# Minibinder mutations against a MarR-type helix-turn-helix protein from Eubacteriales

Target sequence: METLAEKKVKKFDMDAFYNIKNEVAELENRKIIRPRHLTEKLPIVKAHLSIRANNLLVSLNKSPMNMTEVAQQTALQKANATKYIDKMISKGFVYRFQKEKDRRNIYIGLTPLGKELVENTFEMLHGNLEEQLDKHTTEEERIKLTECYEYIYDILTRFD

Starting binder, 63 residues: MKNYSRSEKILYFFYYLDFYRYLLQYYRENGIDGDDDDDKLTVEEADKYFKNFSKVLKKYFFD

The target site combined hydrophobic patches around Ile32, Ile51, Phe122 and Tyr149 with charged residues such as Glu28, Arg52 and Glu150. The binder met it with two helices and an acidic connecting loop. All structures and binding effects described here were computational predictions, not experimental measurements.

Each mutant was made from, and compared with, the best design so far. Mutated residues belong to the binder, and the partners they contact belong to the target.

## Tyr15→Phe, Asp18→Arg and Tyr20→Phe

In the first helix, Tyr15 lay against target Ile32, Ile33, Leu125 and Leu129, hydrogen bonding to Asn128 and the Leu125 backbone. Asp18 sat near the like-charged Glu28, and Tyr20 hydrogen bonded to Asn54. Together, the mutations were expected to enhance affinity, and all were carried forward.

Phe15 contacted Glu28, Ile32, Ile33, Leu129 and Tyr149, Arg18 formed a salt bridge with Glu28, and Phe20 met Ile44 and Phe122. Turning repulsion into attraction and removing hydroxyls from hydrophobic surroundings could both have contributed.

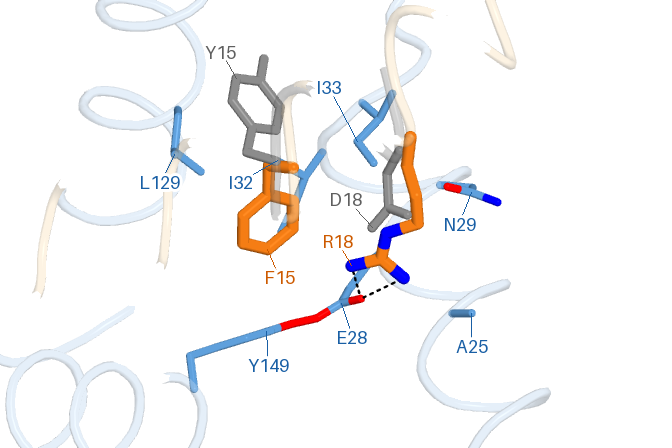
Tyr15→Phe and Asp18→Arg near target Glu28, Ile32, Ile33 and Tyr149, with old side chains gray, new ones orange and target residues blue. These views use one predicted model apiece and draw its polar contacts as dashes; the text follows the consensus of the predictions, so the two can differ.

## Leu11→Lys, Arg18→Glu and Tyr60→Ile

Leu11 had rested on target Tyr149, Arg18 had paired with Glu28, and Tyr60, in the second helix, had touched Val58, Asn61 and Phe122. This mutant was expected to hurt binding severely. It could not be placed reliably on the target. Renewed repulsion at Glu28 and a charge against Tyr149 were plausible, unseparated causes.

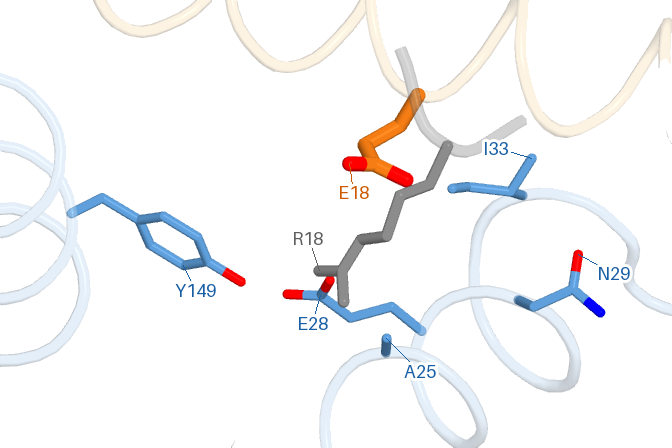
Arg18→Glu with target Ala25, Glu28, Asn29 and Ile33.

## Phe20→Asn and Glu45→Arg

Phe20 contacted target Ile44 and Phe122, while Glu45, in the second helix, formed a salt bridge with Arg52. A large reduction in affinity was expected, and the binding mode became uncertain. The pair removed a hydrophobic ring and probably set two arginines against each other; either could have been responsible.

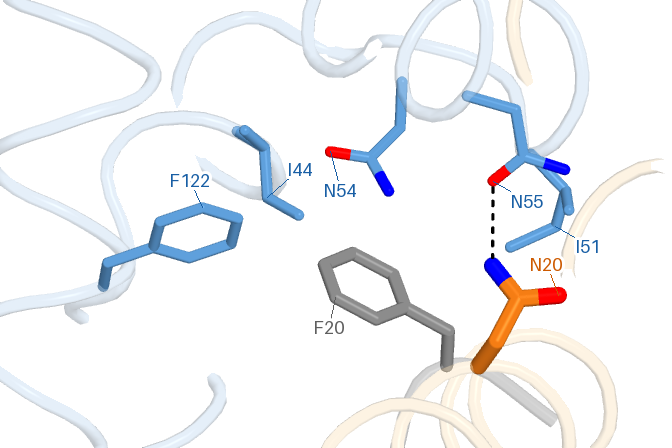
Phe20→Asn with target Ile44, Ile51, Asn54 and Phe122.

## Val56→Ile

Val56, in the second helix, lay against target Val58 and Ser59. Adding one carbon was expected to hurt binding. Ile56 touched Ser59 and Gln73 but no longer Val58, and the binder's loop lost backbone hydrogen bonds at target Ile51 and Arg52. The larger side chain apparently fitted poorly in this setting.

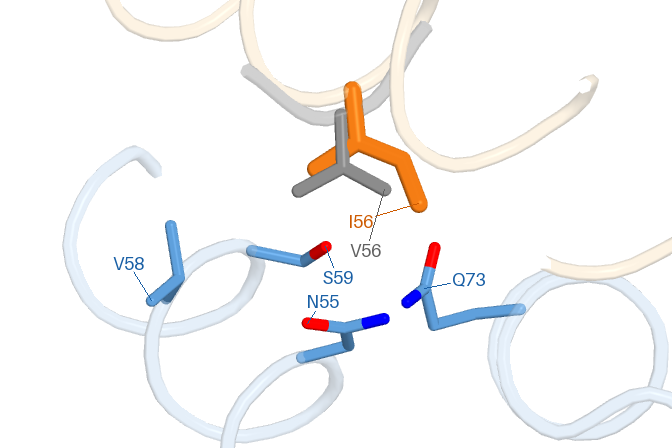
Val56→Ile with target Asn55, Val58, Ser59 and Gln73.

## Phe20→Tyr

This mutation restored the hydroxyl to the ring that touched target Ile44 and Phe122. It was expected to reduce affinity. Tyr20 lay against Ile51 without recovering its hydrogen bond to Asn54, and the same loop bonds disappeared. An unsatisfied hydroxyl may have been the cost, and the comparison suggested that Phe20 had contributed to the first mutant's gain.

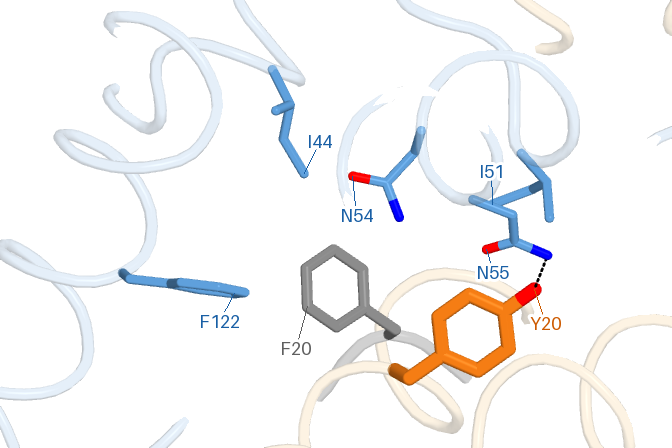
Phe20→Tyr with target Ile44, Ile51, Asn54 and Phe122.

## Phe15→Trp, Phe20→Met and Phe53→Ile

Phe15 occupied the target's Ile32 patch, Phe20 touched Ile44 and Phe122, and Phe53, in the second helix, met Asn55 and Val58. Replacing all three was expected to hurt greatly, and no dependable arrangement emerged. Every replacement was hydrophobic, which suggested that shape mattered at one or more of these positions.

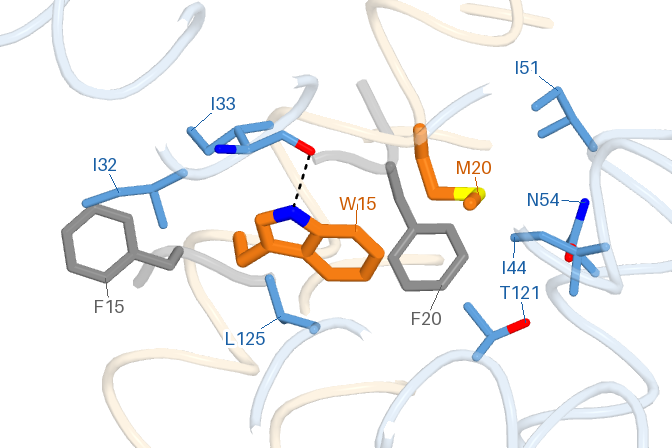
Phe15→Trp and Phe20→Met with target Ile32, Ile33, Ile44, Ile51 and Leu125.

## Arg18→Asp and Leu24→Ile

Arg18 paired with target Glu28, and Leu24, further along the helix, touched Ile51. Affinity was expected to fall. Ile24 kept its contact, whereas Asp18 placed a negative charge beside Glu28, and binder Phe15 lost Glu28 and Tyr149. Repulsion was the likelier explanation, although the mutations were not separated.

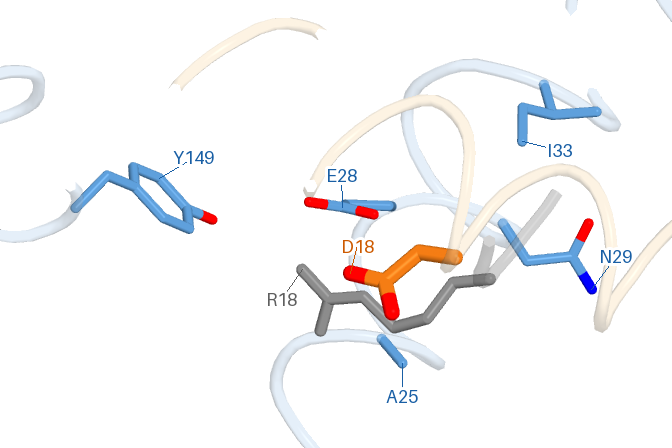
Arg18→Asp with target Ala25, Glu28, Asn29 and Ile33.

## Gln25→Lys and Asn52→Gln

Gln25, in the first helix, only grazed target Arg34, and Asn52, in the second, brushed Gln72 and Ala75. The pair was expected to help, and the mutant became the best design so far.

Lys25 had no lasting partner, but Gln52 hydrogen bonded to Asn55 and the Gln73 backbone. Its extra methylene probably brought the amide within reach, although a contribution from Lys25 could not be excluded. Binder Phe19 also gained contacts with Pro35 and Leu38, while Phe20 lost Phe122.

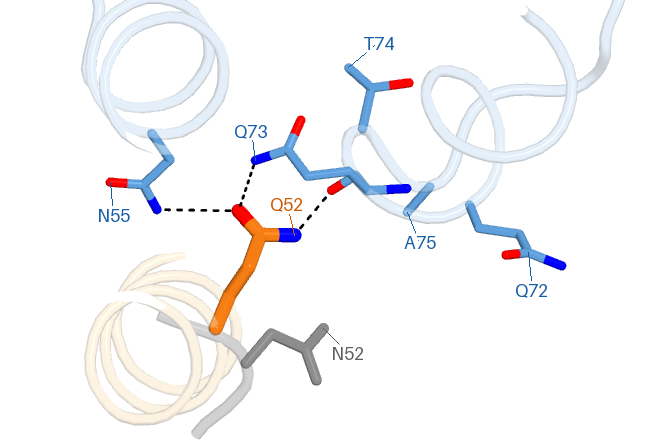
Asn52→Gln with target Asn55, Gln72, Gln73 and Ala75.

## Ile10→Leu and Phe15→Ile

Near the start of the first helix, Ile10 lay against target Tyr149, Glu150 and Tyr153, while Phe15 spanned Ile32, Leu129 and Tyr149. These mutations were expected to reduce affinity sharply. The complex could not be modelled with confidence. Isoleucine may have been too short to replace the ring, or leucine's different branching may have fitted badly.

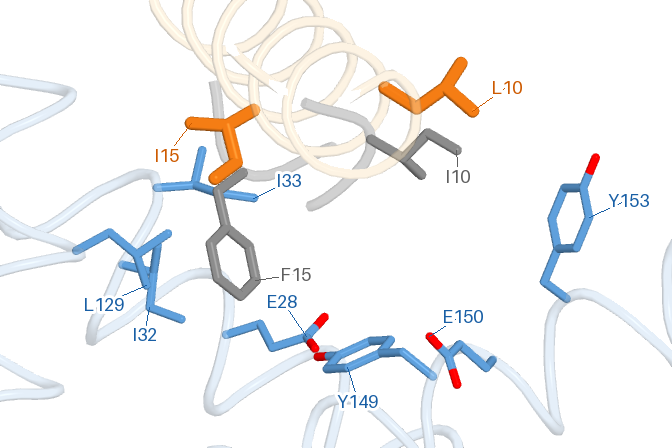
Phe15→Ile and Ile10→Leu with target Ile32, Leu129, Tyr149 and Tyr153.

## Ile10→Leu, Phe19→Tyr and Leu23→Phe

Ile10 contacted the target's Tyr149 patch and Leu23 touched Ile51, while Phe19 was surrounded by Ile33, Pro35, Leu38, Thr39, Leu42 and Leu125. The combination was expected to hurt badly, and its position on the target was unresolved. A buried hydroxyl or crowding at Ile51 could explain this, as could Leu10, shared with the preceding mutant.

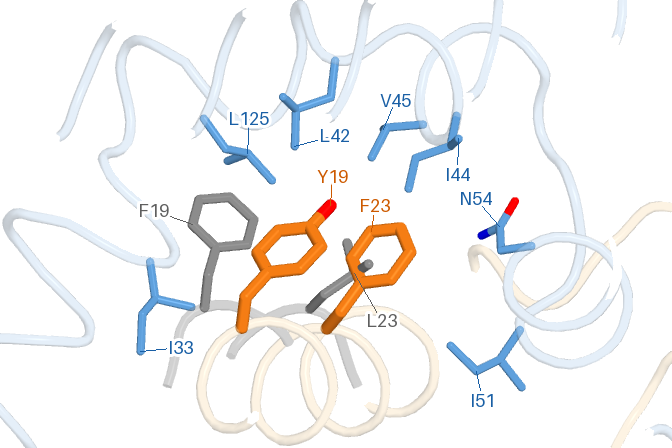
Phe19→Tyr and Leu23→Phe with target Ile33, Leu42, Ile51 and Leu125.

## Ser7→Lys and Tyr60→Glu

Ser7 touched target Thr146 and hydrogen bonded to Glu150, while Tyr60 by then only skimmed Asn61 and Lys62. Lower affinity was expected for this mutant. Lys7 formed salt bridges with Glu147 and Glu150, but binder Arg6 lost its bridge to Asp154, Ile10 lost Tyr153, and Glu60 scarcely reached Lys62. The new, probably exposed ion pairs apparently did not repay these losses.

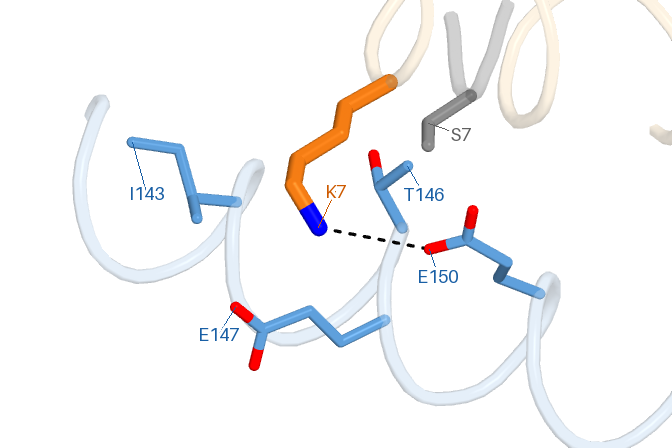
Ser7→Lys with target Thr146, Glu147 and Glu150.

## Tyr12→Leu, Tyr27→Ser and Gln52→Tyr

Tyr12 rested on target His126 and Leu129. Tyr27 covered Ser50 and Ile51 and hydrogen bonded to the Leu49 backbone, while Gln52 bonded to Asn55 and Gln73. The changes were expected to reduce affinity greatly, and no credible binding mode was obtained. Two rings and an amide were removed at once, so no single cause could be assigned.

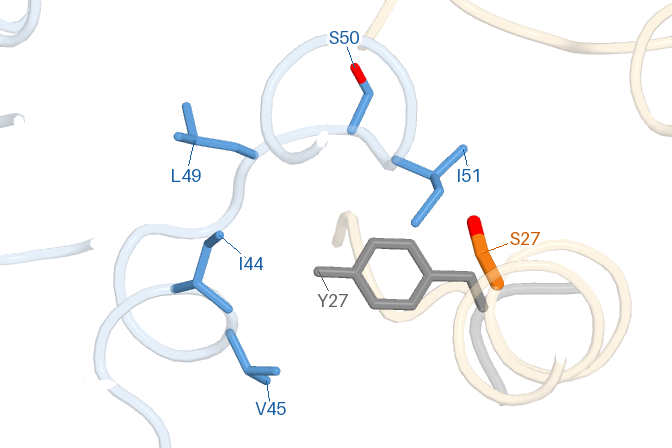
Tyr27→Ser with target Leu49, Ser50 and Ile51.

## Val56→Ile alongside Lys25 and Gln52

Val56 still touched target Val58 and Ser59, but the binder now carried Lys25 and Gln52. Here the mutation was expected to enhance affinity, and it was retained.

Ile56 lay against Asn55 and Val58. Binder Gly34 gained a backbone hydrogen bond to Arg52, Asp36 a salt bridge to Lys91, and Tyr60 a contact with Val58. Gln52, one helical turn away and already engaging Gln73, may have steered the isoleucine toward Val58, which would explain why the same mutation had opposite effects.

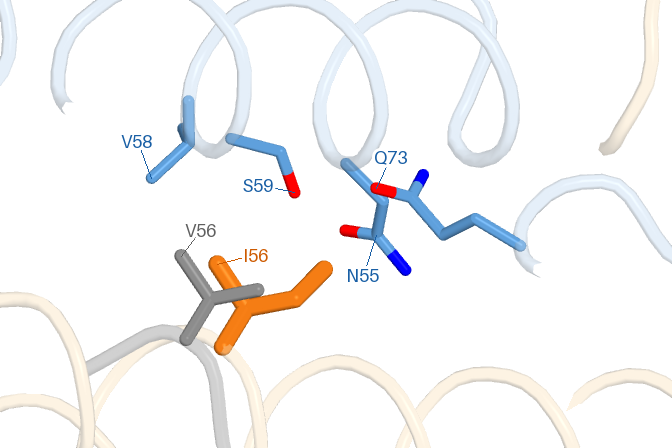
Val56→Ile with target Asn55, Val58, Ser59 and Gln73.

## Phe20→Leu

Phe20 now rested on target Ile51. Substituting leucine was expected to hurt substantially. Leu20 held no steady contact, binder Leu23 lost Ile51, and Gly34 lost its bond to Arg52. Considered with the tyrosine mutant, this suggested that the position needed the reach of a ring without a polar tip.

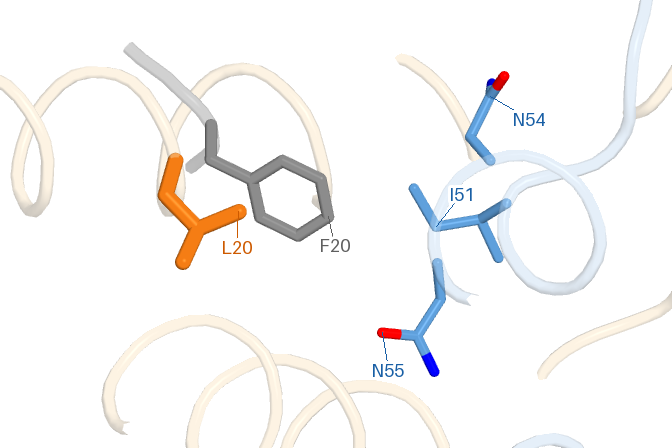
Phe20→Leu with target Ile51, Asn54 and Asn55.

## Leu24→Gln

Leu24 also lay against target Ile51. With glutamine there, a large loss of affinity was expected. Gln24 still touched Ile51, but binder Gly34 and Asp35 lost interactions with Arg52. A polar amide was probably a poor partner for this hydrophobic surface and may have unsettled the adjoining loop.

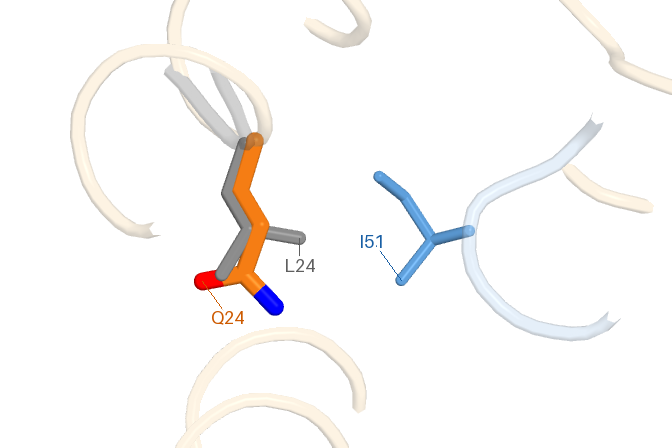
Leu24→Gln with target Ile51.

## Arg18→Trp

Besides its salt bridge with target Glu28, Arg18 touched Ile33 and hydrogen bonded to Asn29 and the Ala25 backbone. Tryptophan was expected to reduce affinity drastically, and left the binder without a reliable placement. A rigid, neutral ring presumably could not reproduce this polar network, in keeping with the poorer predictions for mutants carrying acids here.

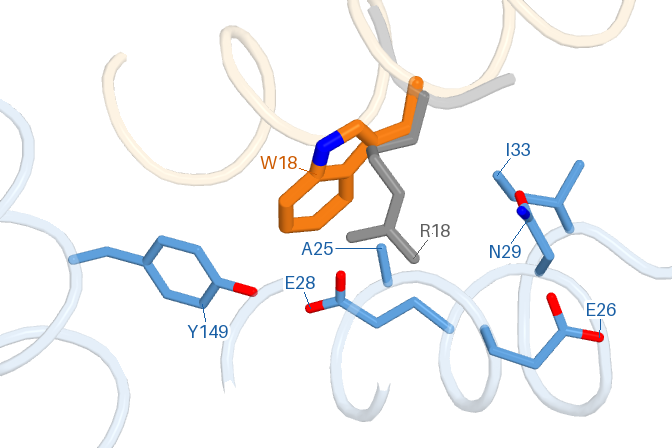
Arg18→Trp with target Ala25, Glu28, Asn29 and Ile33.

## Tyr22→Glu and Gly34→Pro

Tyr22, in the first helix, lay against target Pro35 and Arg36, and Gly34, in the loop, made backbone hydrogen bonds with Ile51 and Arg52. This pair was expected to hurt considerably.

The binder shifted, with Glu22 bridging to target Arg34 and Pro34 touching Ser50. Binder Arg6 and Ser7 lost their bonds to Asp154 and Glu150. Both the missing ring and proline's inability to donate a backbone hydrogen bond may have contributed.

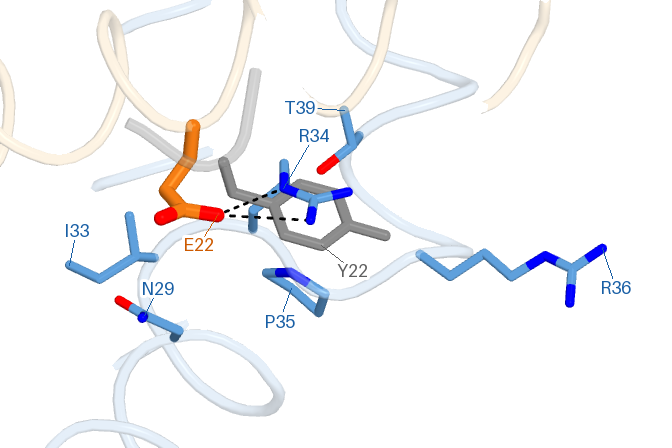
Tyr22→Glu with target Asn29, Arg34, Pro35 and Arg36.

## Tyr16→Ala, Gly34→Pro and Lys59→Arg

Tyr16, in the first helix, contacted target Phe122, Leu125 and Leu129 and hydrogen bonded to His126. Gly34 bonded to the Ile51 and Arg52 backbone, and Lys59, in the second helix, grazed Lys62. Affinity was expected to remain about the same, and the mutant was not adopted.

Ala16 and Arg59 made only glancing contacts, but Pro34 lay against His48, Leu49 and Ser50, and binder Asp35 hydrogen bonded to Ser50. These gains may have offset the lost ring. Proline's tolerance here also cast more suspicion on Glu22 in the preceding mutant.

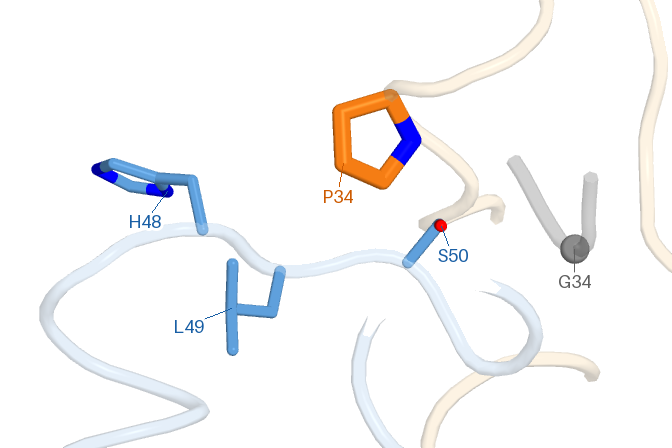
Gly34→Pro with target His48, Leu49 and Ser50, the old binder overlaid on the new pose.

## The resulting design

The best design overall carried Tyr15→Phe, Asp18→Arg, Tyr20→Phe, Gln25→Lys, Asn52→Gln and Val56→Ile. It was expected to bind far more strongly than the starting design, and its interface was predicted with confidence.

Final sequence: MKNYSRSEKILYFFFYLRFFRYLLKYYRENGIDGDDDDDKLTVEEADKYFKQFSKILKKYFFD

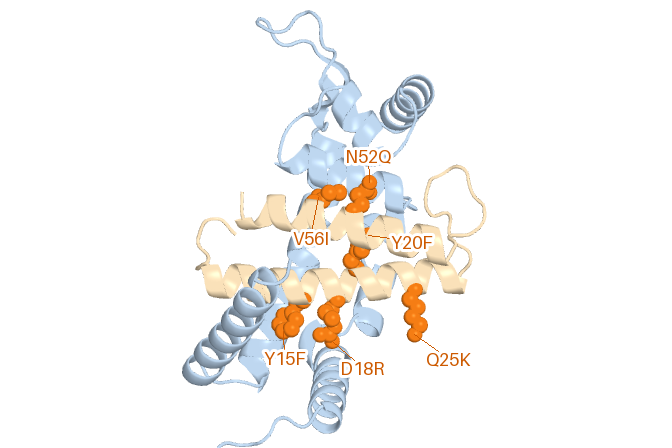
The final complex, with the target pale blue, the binder pale orange and side chains differing from the start as orange spheres.

## What the predictions favored

The predictions favored a hydrophobic first helix with closely matched shapes. The clearest preferences were binder Phe20 and Leu24 against target Ile51, and Arg18 at Glu28 and Asn29. Binder Ile10 against Tyr149 and Tyr153, Phe15 and Phe19 around Ile33, and Tyr22 and Tyr27 completed this face, though they were changed only in combination. In the second helix, the predictions favored an amide at position 52 long enough to reach target Asn55 and Gln73, with Ile56 against Val58 only once Lys25 and Gln52 were present. Loop bonds to the target backbone at Ile51 and Arg52 often disappeared in poorer mutants, although a proline loop could be accommodated.

The predictions argued against acids or tryptophan at binder position 18, tyrosine or smaller side chains at 20, and a polar residue at 24. New salt bridges were not enough when established contacts were lost elsewhere.